The binder covers a patch of beta strands and one short loop, where alanines, leucines and an isoleucine lie among threonines and charged side chains. This surface belongs to a Coenzyme Q-binding protein COQ10 START domain-containing protein, and the binder is a nanobody. Every structure here is predicted, and every change in binding is computed, not measured.

Target sequence: MTKLRLERDLPYQPVQLWEMVGDVERYPEFIPWIKSLRAYNRGQLEDDIVRFDADVAVGFKLLSERFSTRVTRAAAALLVDFDLIRGPFRQLKGRWTFTPSPTGTTVAFDLDIDINNPLLDAVFKANFNLAVSKLLAIFESRARQLYGARR

Starting nanobody: QVQLVESGGGLVQAGGSLRLSCAVSGRTSNIYAMGWFRQAPGKEREFVATIYWASGSTLYADSVKGRFTISRDTAKNMVFLQMNSLKIEDTALYYCAVSTYFRPGSVRRPEDFDYWGQGTQVTVSS

Predicted starting complex, target first:
């Protein structure tokens, strides 16, 4: 079982980063290990809360895997939740939060993951810190692409 | 330990204005929303307004909509309530509250808030 929290201050508005991270159907365009993502069952839970399901295919070299996650986008709180529906996990929960800071936004990512296959768990743990570190850099690069001239 | 301190209450004539302030001090690392409630003698605590901390989005009770404005200063961990066109029925003890938990669609009930101030009295006279 792995619990992780990462934080990074980025020079963009909280709503800009929340919109980018919550636009999960675009992930295959810029996240190398996400091969496809299909969103379905989109619904409005509250005025400011949209929830949908996503079938995700991930791959790295010869390794591939599929899982399903429930995505919650809360506009008032500026957060994005990922909860497990189906996959090789006993637990998968991710949360992005976006809080105003003096220089832009403090972006936080919380991950709680427990993989129920020992071999897959070992491969994950061997690569986990690097993959999560790269994920933040990938999102920072995407933010620069989307918003970098608009300050 | 978290402390909330309200200020700005007082006596005002009907039709007048007041501005309430609330400062959050002590240890709170996660503010999801702040709100104002009020309680008149013999009545239950009534929702007035909420502001979501990250987005600045607001909610208002129907009885104050268009007359009251909630706002925030995220650098100082403060929330404000601008109260215009005051009516006698606005007379109450006004409480500041903070929510440190995310709950979908539920940041307007007293149980949605986990820390409370001691209140500041607003009295509206004819």

Numbering runs sequentially along each chain, without an antibody scheme. Of the nanobody's binding loops, CDR1 sets Tyr32 against target Ala77, while CDR2 covers target Ala76 and Leu78 with Tyr52, Ala54 and Ser55. In CDR3, Phe102 rests on target Ile49, Ala74, Leu79 and Arg95. Each variant is compared with the parent sequence, meaning the best design so far.

## Variant 1: position 52

Q: What happens on changing binder tyrosine 52 to leucine?

A: The edit is predicted to weaken binding and is dropped. Tyr52 lies against target Ala76, but with leucine the nanobody has no reliable placement. Leucine is hydrophobic too, so the ring's shape or reach may matter.

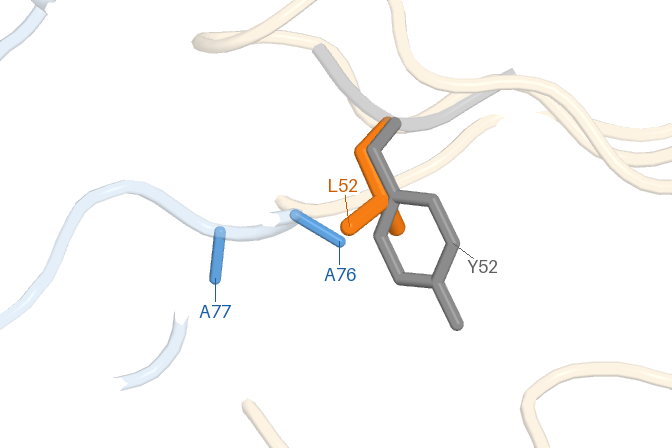
Tyrosine 52 (gray) to leucine (orange) is shown near target Ala76 and Ala77 (blue), with the variant laid onto the earlier design's pose. Dashes in these pictures mark polar contacts in a single prediction; the text counts only contacts that most of the models share.

## Variant 2: position 105

Q: How does changing glycine 105 to arginine in CDR3 fare?

A: It is predicted to boost binding greatly, and this becomes the parent sequence. Glycine only grazes target Glu46 and Ile49, whereas arginine settles against Glu46. Binder Ser106 also gains a hydrogen bond to Glu46, and binder Phe102 reaches target Thr72. A long, positive side chain plausibly suits this acidic spot, although no salt bridge appears.

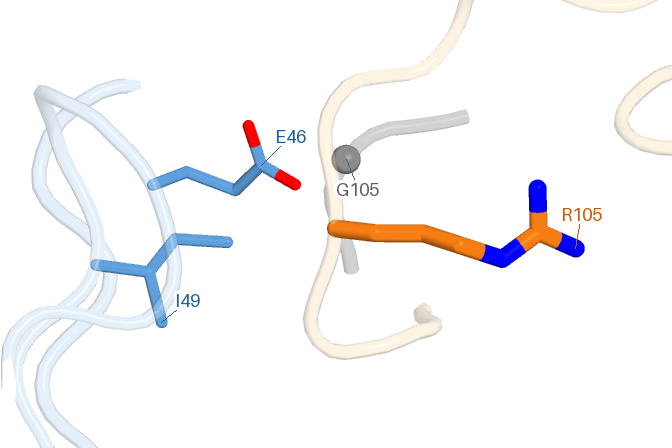
Glycine 105 to arginine is shown with target Glu46 and Ile49.

## Variant 3: position 52

Q: With Arg105 in the binder, what comes of changing tyrosine 52 to leucine?

A: This variant is predicted to bind far more weakly and is set aside. The ring that meets target Ala76 is gone, and the pose is again uncertain. Arg105 apparently cannot compensate.

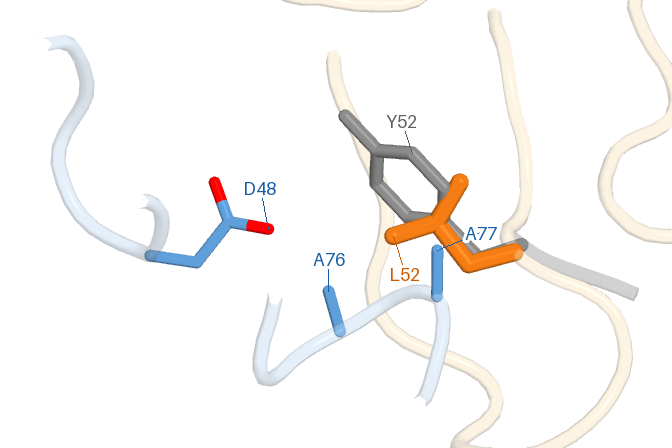
Tyrosine 52 to leucine appears with target Asp48, Ala76 and Ala77.

## Variant 4: positions 54 and 104

Q: What if the binder changes both alanine 54 to glycine and proline 104 to glycine?

A: The pair is expected to hurt and is not kept. Ala54 rests on target Leu78 and Pro104 on target Arg51, while the glycines merely skim the surface. Around target Ala76, binder Ser55 loses its packing and binder Ser57 gains a hydrogen bond to the backbone. Lost packing and looser loops could explain the result, but neither edit can be blamed alone.

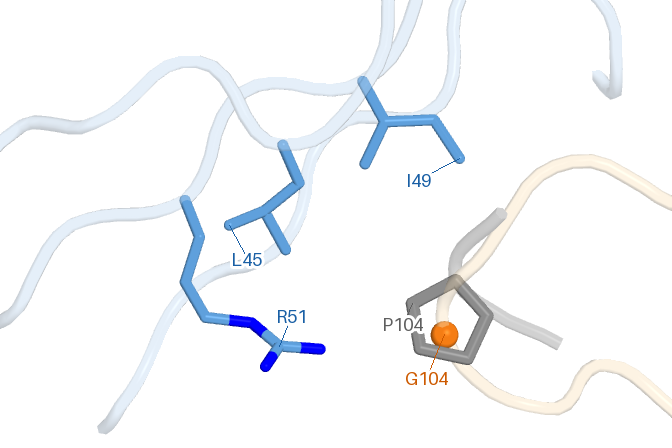
Proline 104 to glycine is drawn with target Leu45, Ile49 and Arg51.

## Variant 5: positions 54 and 103

Q: How does the nanobody respond to alanine 54 to lysine together with arginine 103 to tyrosine?

A: These edits are predicted to diminish binding sharply, so the parent sequence stays. Beforehand, Ala54 sits on target Leu78 and Arg103 just brushes target Ile49; afterward, no dependable pose emerges. Lysine may fit poorly in alanine's place, though the pairing leaves the cause open.

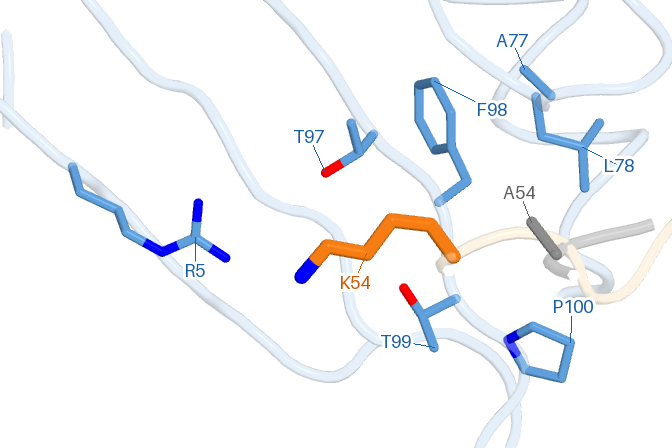
Alanine 54 to lysine is shown with target residues including Leu78, Thr97 and Pro100.

## Variant 6: position 54

Q: What does changing binder alanine 54 to glutamine do?

A: It is expected to hurt badly and is discarded. Replacing the methyl group that touches target Leu78 leaves the nanobody's position unresolved. A longer, polar side chain probably suits this small hydrophobic contact poorly.

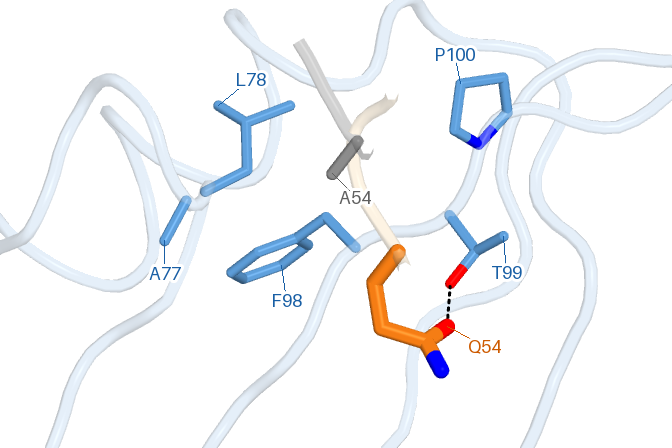
Alanine 54 to glutamine appears with target Ala77, Leu78 and Phe98 through Pro100.

## Variant 7: positions 54 and 56

Q: What follows from alanine 54 to serine plus glycine 56 to serine, both in CDR2?

A: The nanobody is predicted to bind much more weakly, and the pair is dropped. In the parent sequence, Ala54 meets target Leu78 and Gly56 has no lasting target contact. The variant cannot be placed with confidence, so contacts do not reveal which serine matters.

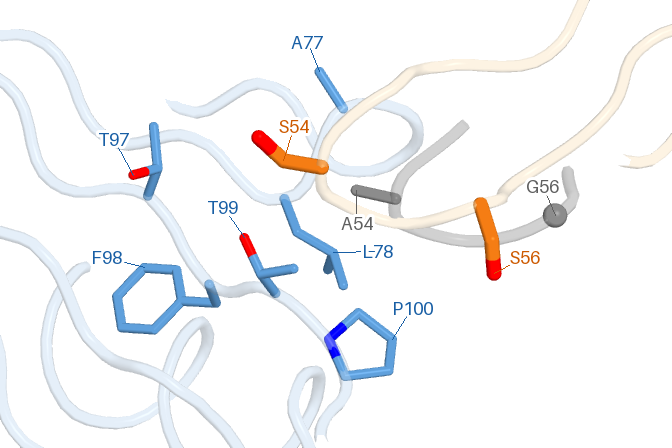
Alanine 54 to serine and glycine 56 to serine are shown with target Ala77, Leu78 and Thr97 through Pro100.

## Variant 8: position 52

Q: What is the effect of changing binder tyrosine 52 to asparagine?

A: The edit is predicted to weaken binding severely and is not retained. With a short amide replacing the ring on target Ala76, no trustworthy pose remains. As with leucine, the missing broad aromatic face is a likely reason.

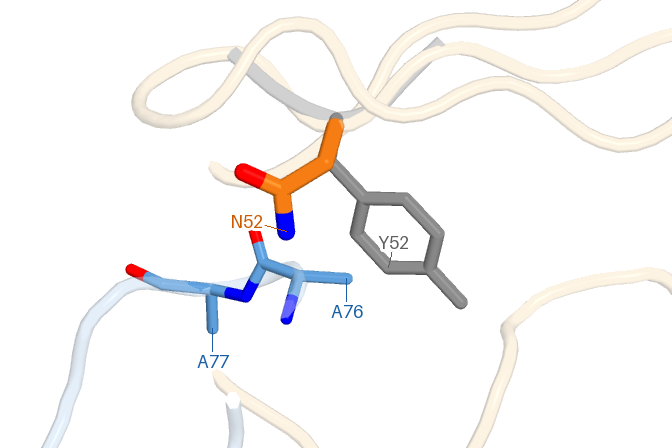
Tyrosine 52 to asparagine is laid onto the earlier design's pose beside target Ala76 and Ala77.

## Variant 9: position 54

Q: Does changing binder alanine 54 to leucine help or hurt?

A: It is expected to hurt a great deal, so alanine stays. Leucine contacts target Thr97 instead of Leu78. CDR2 picks up contacts with target Ala77, but binder Phe102 loses target Ile49 and Ala74. The extra bulk seems to shift the nanobody, costing packing in another loop.

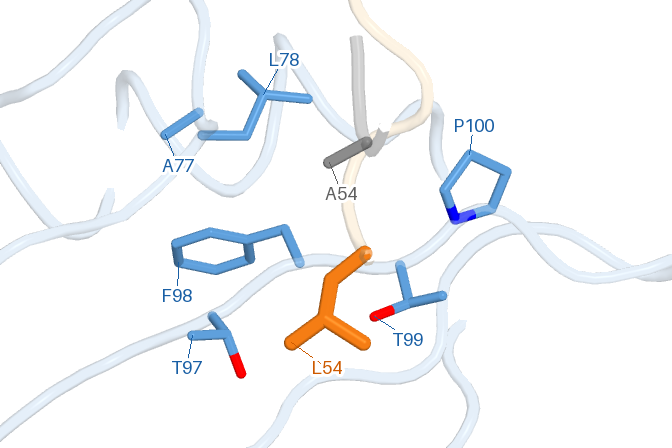
Alanine 54 to leucine is drawn with target Ala77, Leu78 and Thr97 through Pro100.

## Variant 10: position 52

Q: How about changing binder tyrosine 52 to proline?

A: Proline is predicted to diminish binding greatly and is rejected. Tyrosine's contact with target Ala76 gives way to an uncertain pose. Proline constrains the backbone, but what it shares with leucine and asparagine is the lack of an aromatic ring, which suggests the simpler explanation.

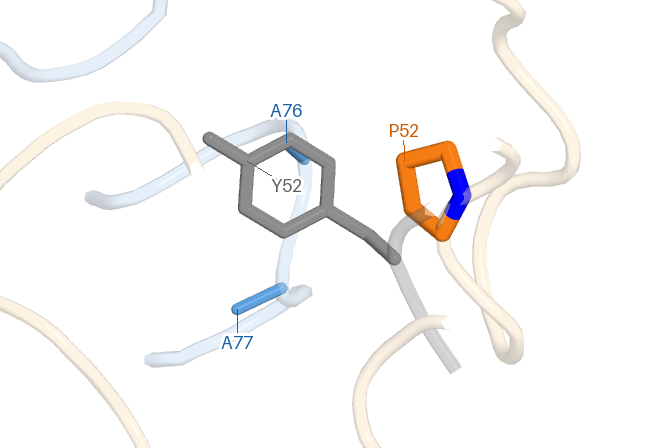
Tyrosine 52 to proline appears beside target Ala76 and Ala77.

## Variant 11: position 54

Q: What does binder alanine 54 to serine do by itself?

A: The variant is predicted to bind more weakly and is not carried forward. Like leucine, serine trades target Leu78 for Thr97. Binder Phe102 loses target Ile49, and binder Ser106 loses its hydrogen bond to target Glu46. Since serine is small, the position seems to need nonpolar character as well as compactness.

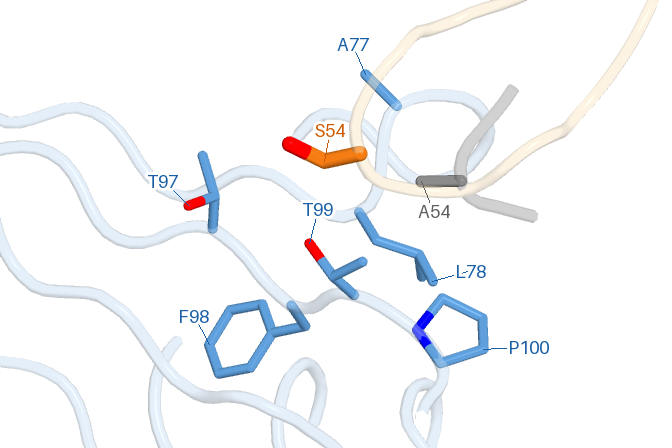
Alanine 54 to serine is shown with target Ala77, Leu78 and Thr97 through Pro100.

## Variant 12: position 32

Q: In CDR1, what results from changing tyrosine 32 to serine?

A: This is predicted to weaken binding markedly, and the parent sequence stands. Tyr32 leans on target Ala77, whereas the serine variant finds no convincing placement. Serine is probably too short and polar to supply that packing.

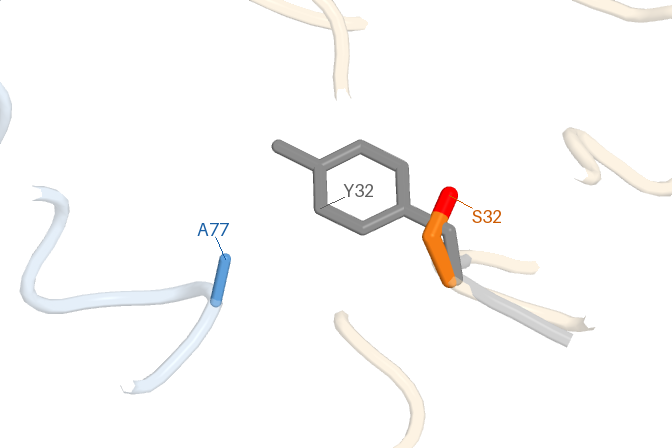
Tyrosine 32 to serine is laid onto the earlier design's pose next to target Ala77.

## Variant 13: positions 56 and 104

Q: What if the binder combines glycine 56 to serine with proline 104 to glutamate?

A: Together they are predicted to strengthen binding, and both enter the parent sequence. Where proline simply rests against target Arg51, the negative glutamate forms a salt bridge with it. Position 56 makes no consistent target contact before or after. The charge pair is therefore the likelier cause, though neither edit is tested alone.

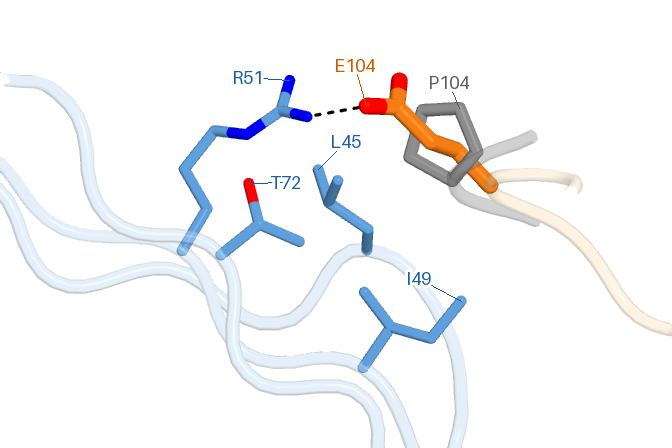
Proline 104 to glutamate is drawn with target Leu45, Ile49, Arg51 and Thr72.

## Variant 14: position 103

Q: How does binder arginine 103 to tyrosine fare as a single edit?

A: It is expected to help and joins the parent sequence. Both side chains only graze target Ile49, so local contacts do not explain the gain. Elsewhere, binder framework residue Thr74 now meets target Pro100, perhaps through a small shift in pose. The result points to lysine as the trouble in variant 5, although the parent sequence differs.

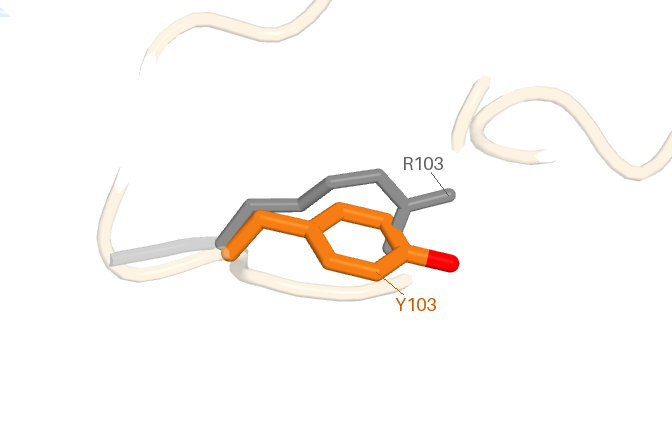
Arginine 103 to tyrosine is shown with no target residue near enough to draw.

## Variant 15: position 105

Q: What comes of changing binder arginine 105 to threonine?

A: Threonine is predicted to diminish binding, so arginine remains. Packing against target Glu46 fades to a light touch on Glu46 and Ile49, and binder Thr74 leaves target Pro100. Binder Glu104 no longer sits near the like-charged target Asp81, but any relief appears insufficient. Like glycine, threonine probably lacks the reach and charge that suit Glu46.

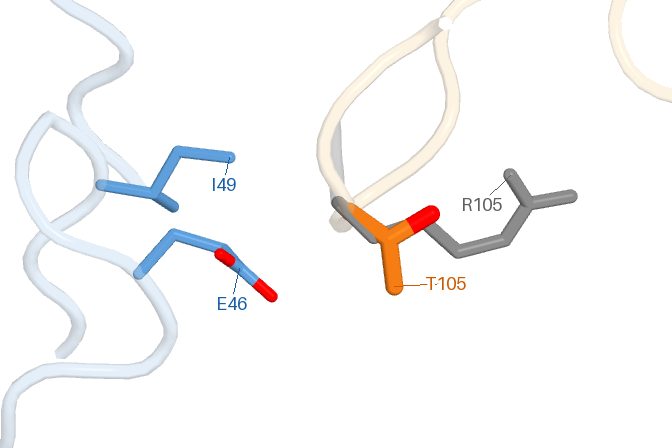
Arginine 105 to threonine appears with target Glu46 and Ile49.

## What the predictions favor

Variant 14 is the best design and is predicted to bind far more tightly than the starting nanobody, with a confidently modelled interface. It carries glycine 56 to serine, arginine 103 to tyrosine, proline 104 to glutamate and glycine 105 to arginine.

Final nanobody: QVQLVESGGGLVQAGGSLRLSCAVSGRTSNIYAMGWFRQAPGKEREFVATIYWASSSTLYADSVKGRFTISRDTAKNMVFLQMNSLKIEDTALYYCAVSTYFYERSVRRPEDFDYWGQGTQVTVSS

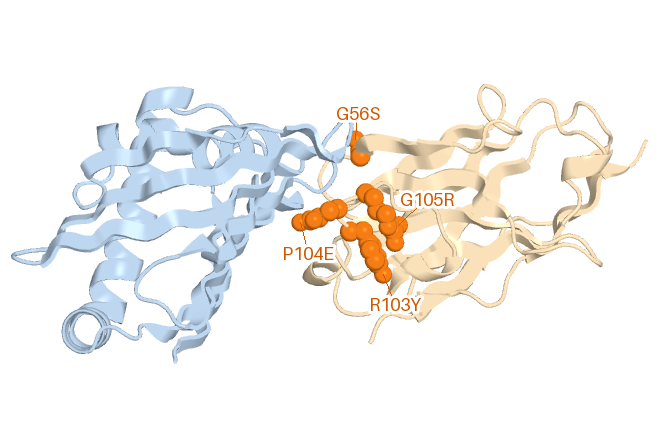
The whole final complex shows the target in pale blue and the binder in pale orange, with side chains that differ from the start as orange spheres.

The predictions favor close packing around the target's alanine loop and neighboring leucines. Binder Tyr52 covers target Ala76, and binder Ala54 fits against target Leu78. Binder Tyr32, initially on target Ala77, ends up against target Leu79 with a hydrogen bond to target Arg95. Binder Phe102 spans a largely hydrophobic patch, and binder Ser55 hydrogen bonds to the backbone of target Ala76, though no edit tests either.

Beside this core, the predictions favor complementary charges in CDR3: glutamate at 104 for target Arg51, despite nearby target Asp81, and arginine at 105 for target Glu46. Tyrosine is preferred to arginine at binder position 103 for unclear reasons, and the contribution of binder Ser56 is unknown. The binder edits to avoid, as modelled, are removing the aromatic rings at 32 or 52, making position 54 larger or more polar, and putting a short, uncharged residue at 105.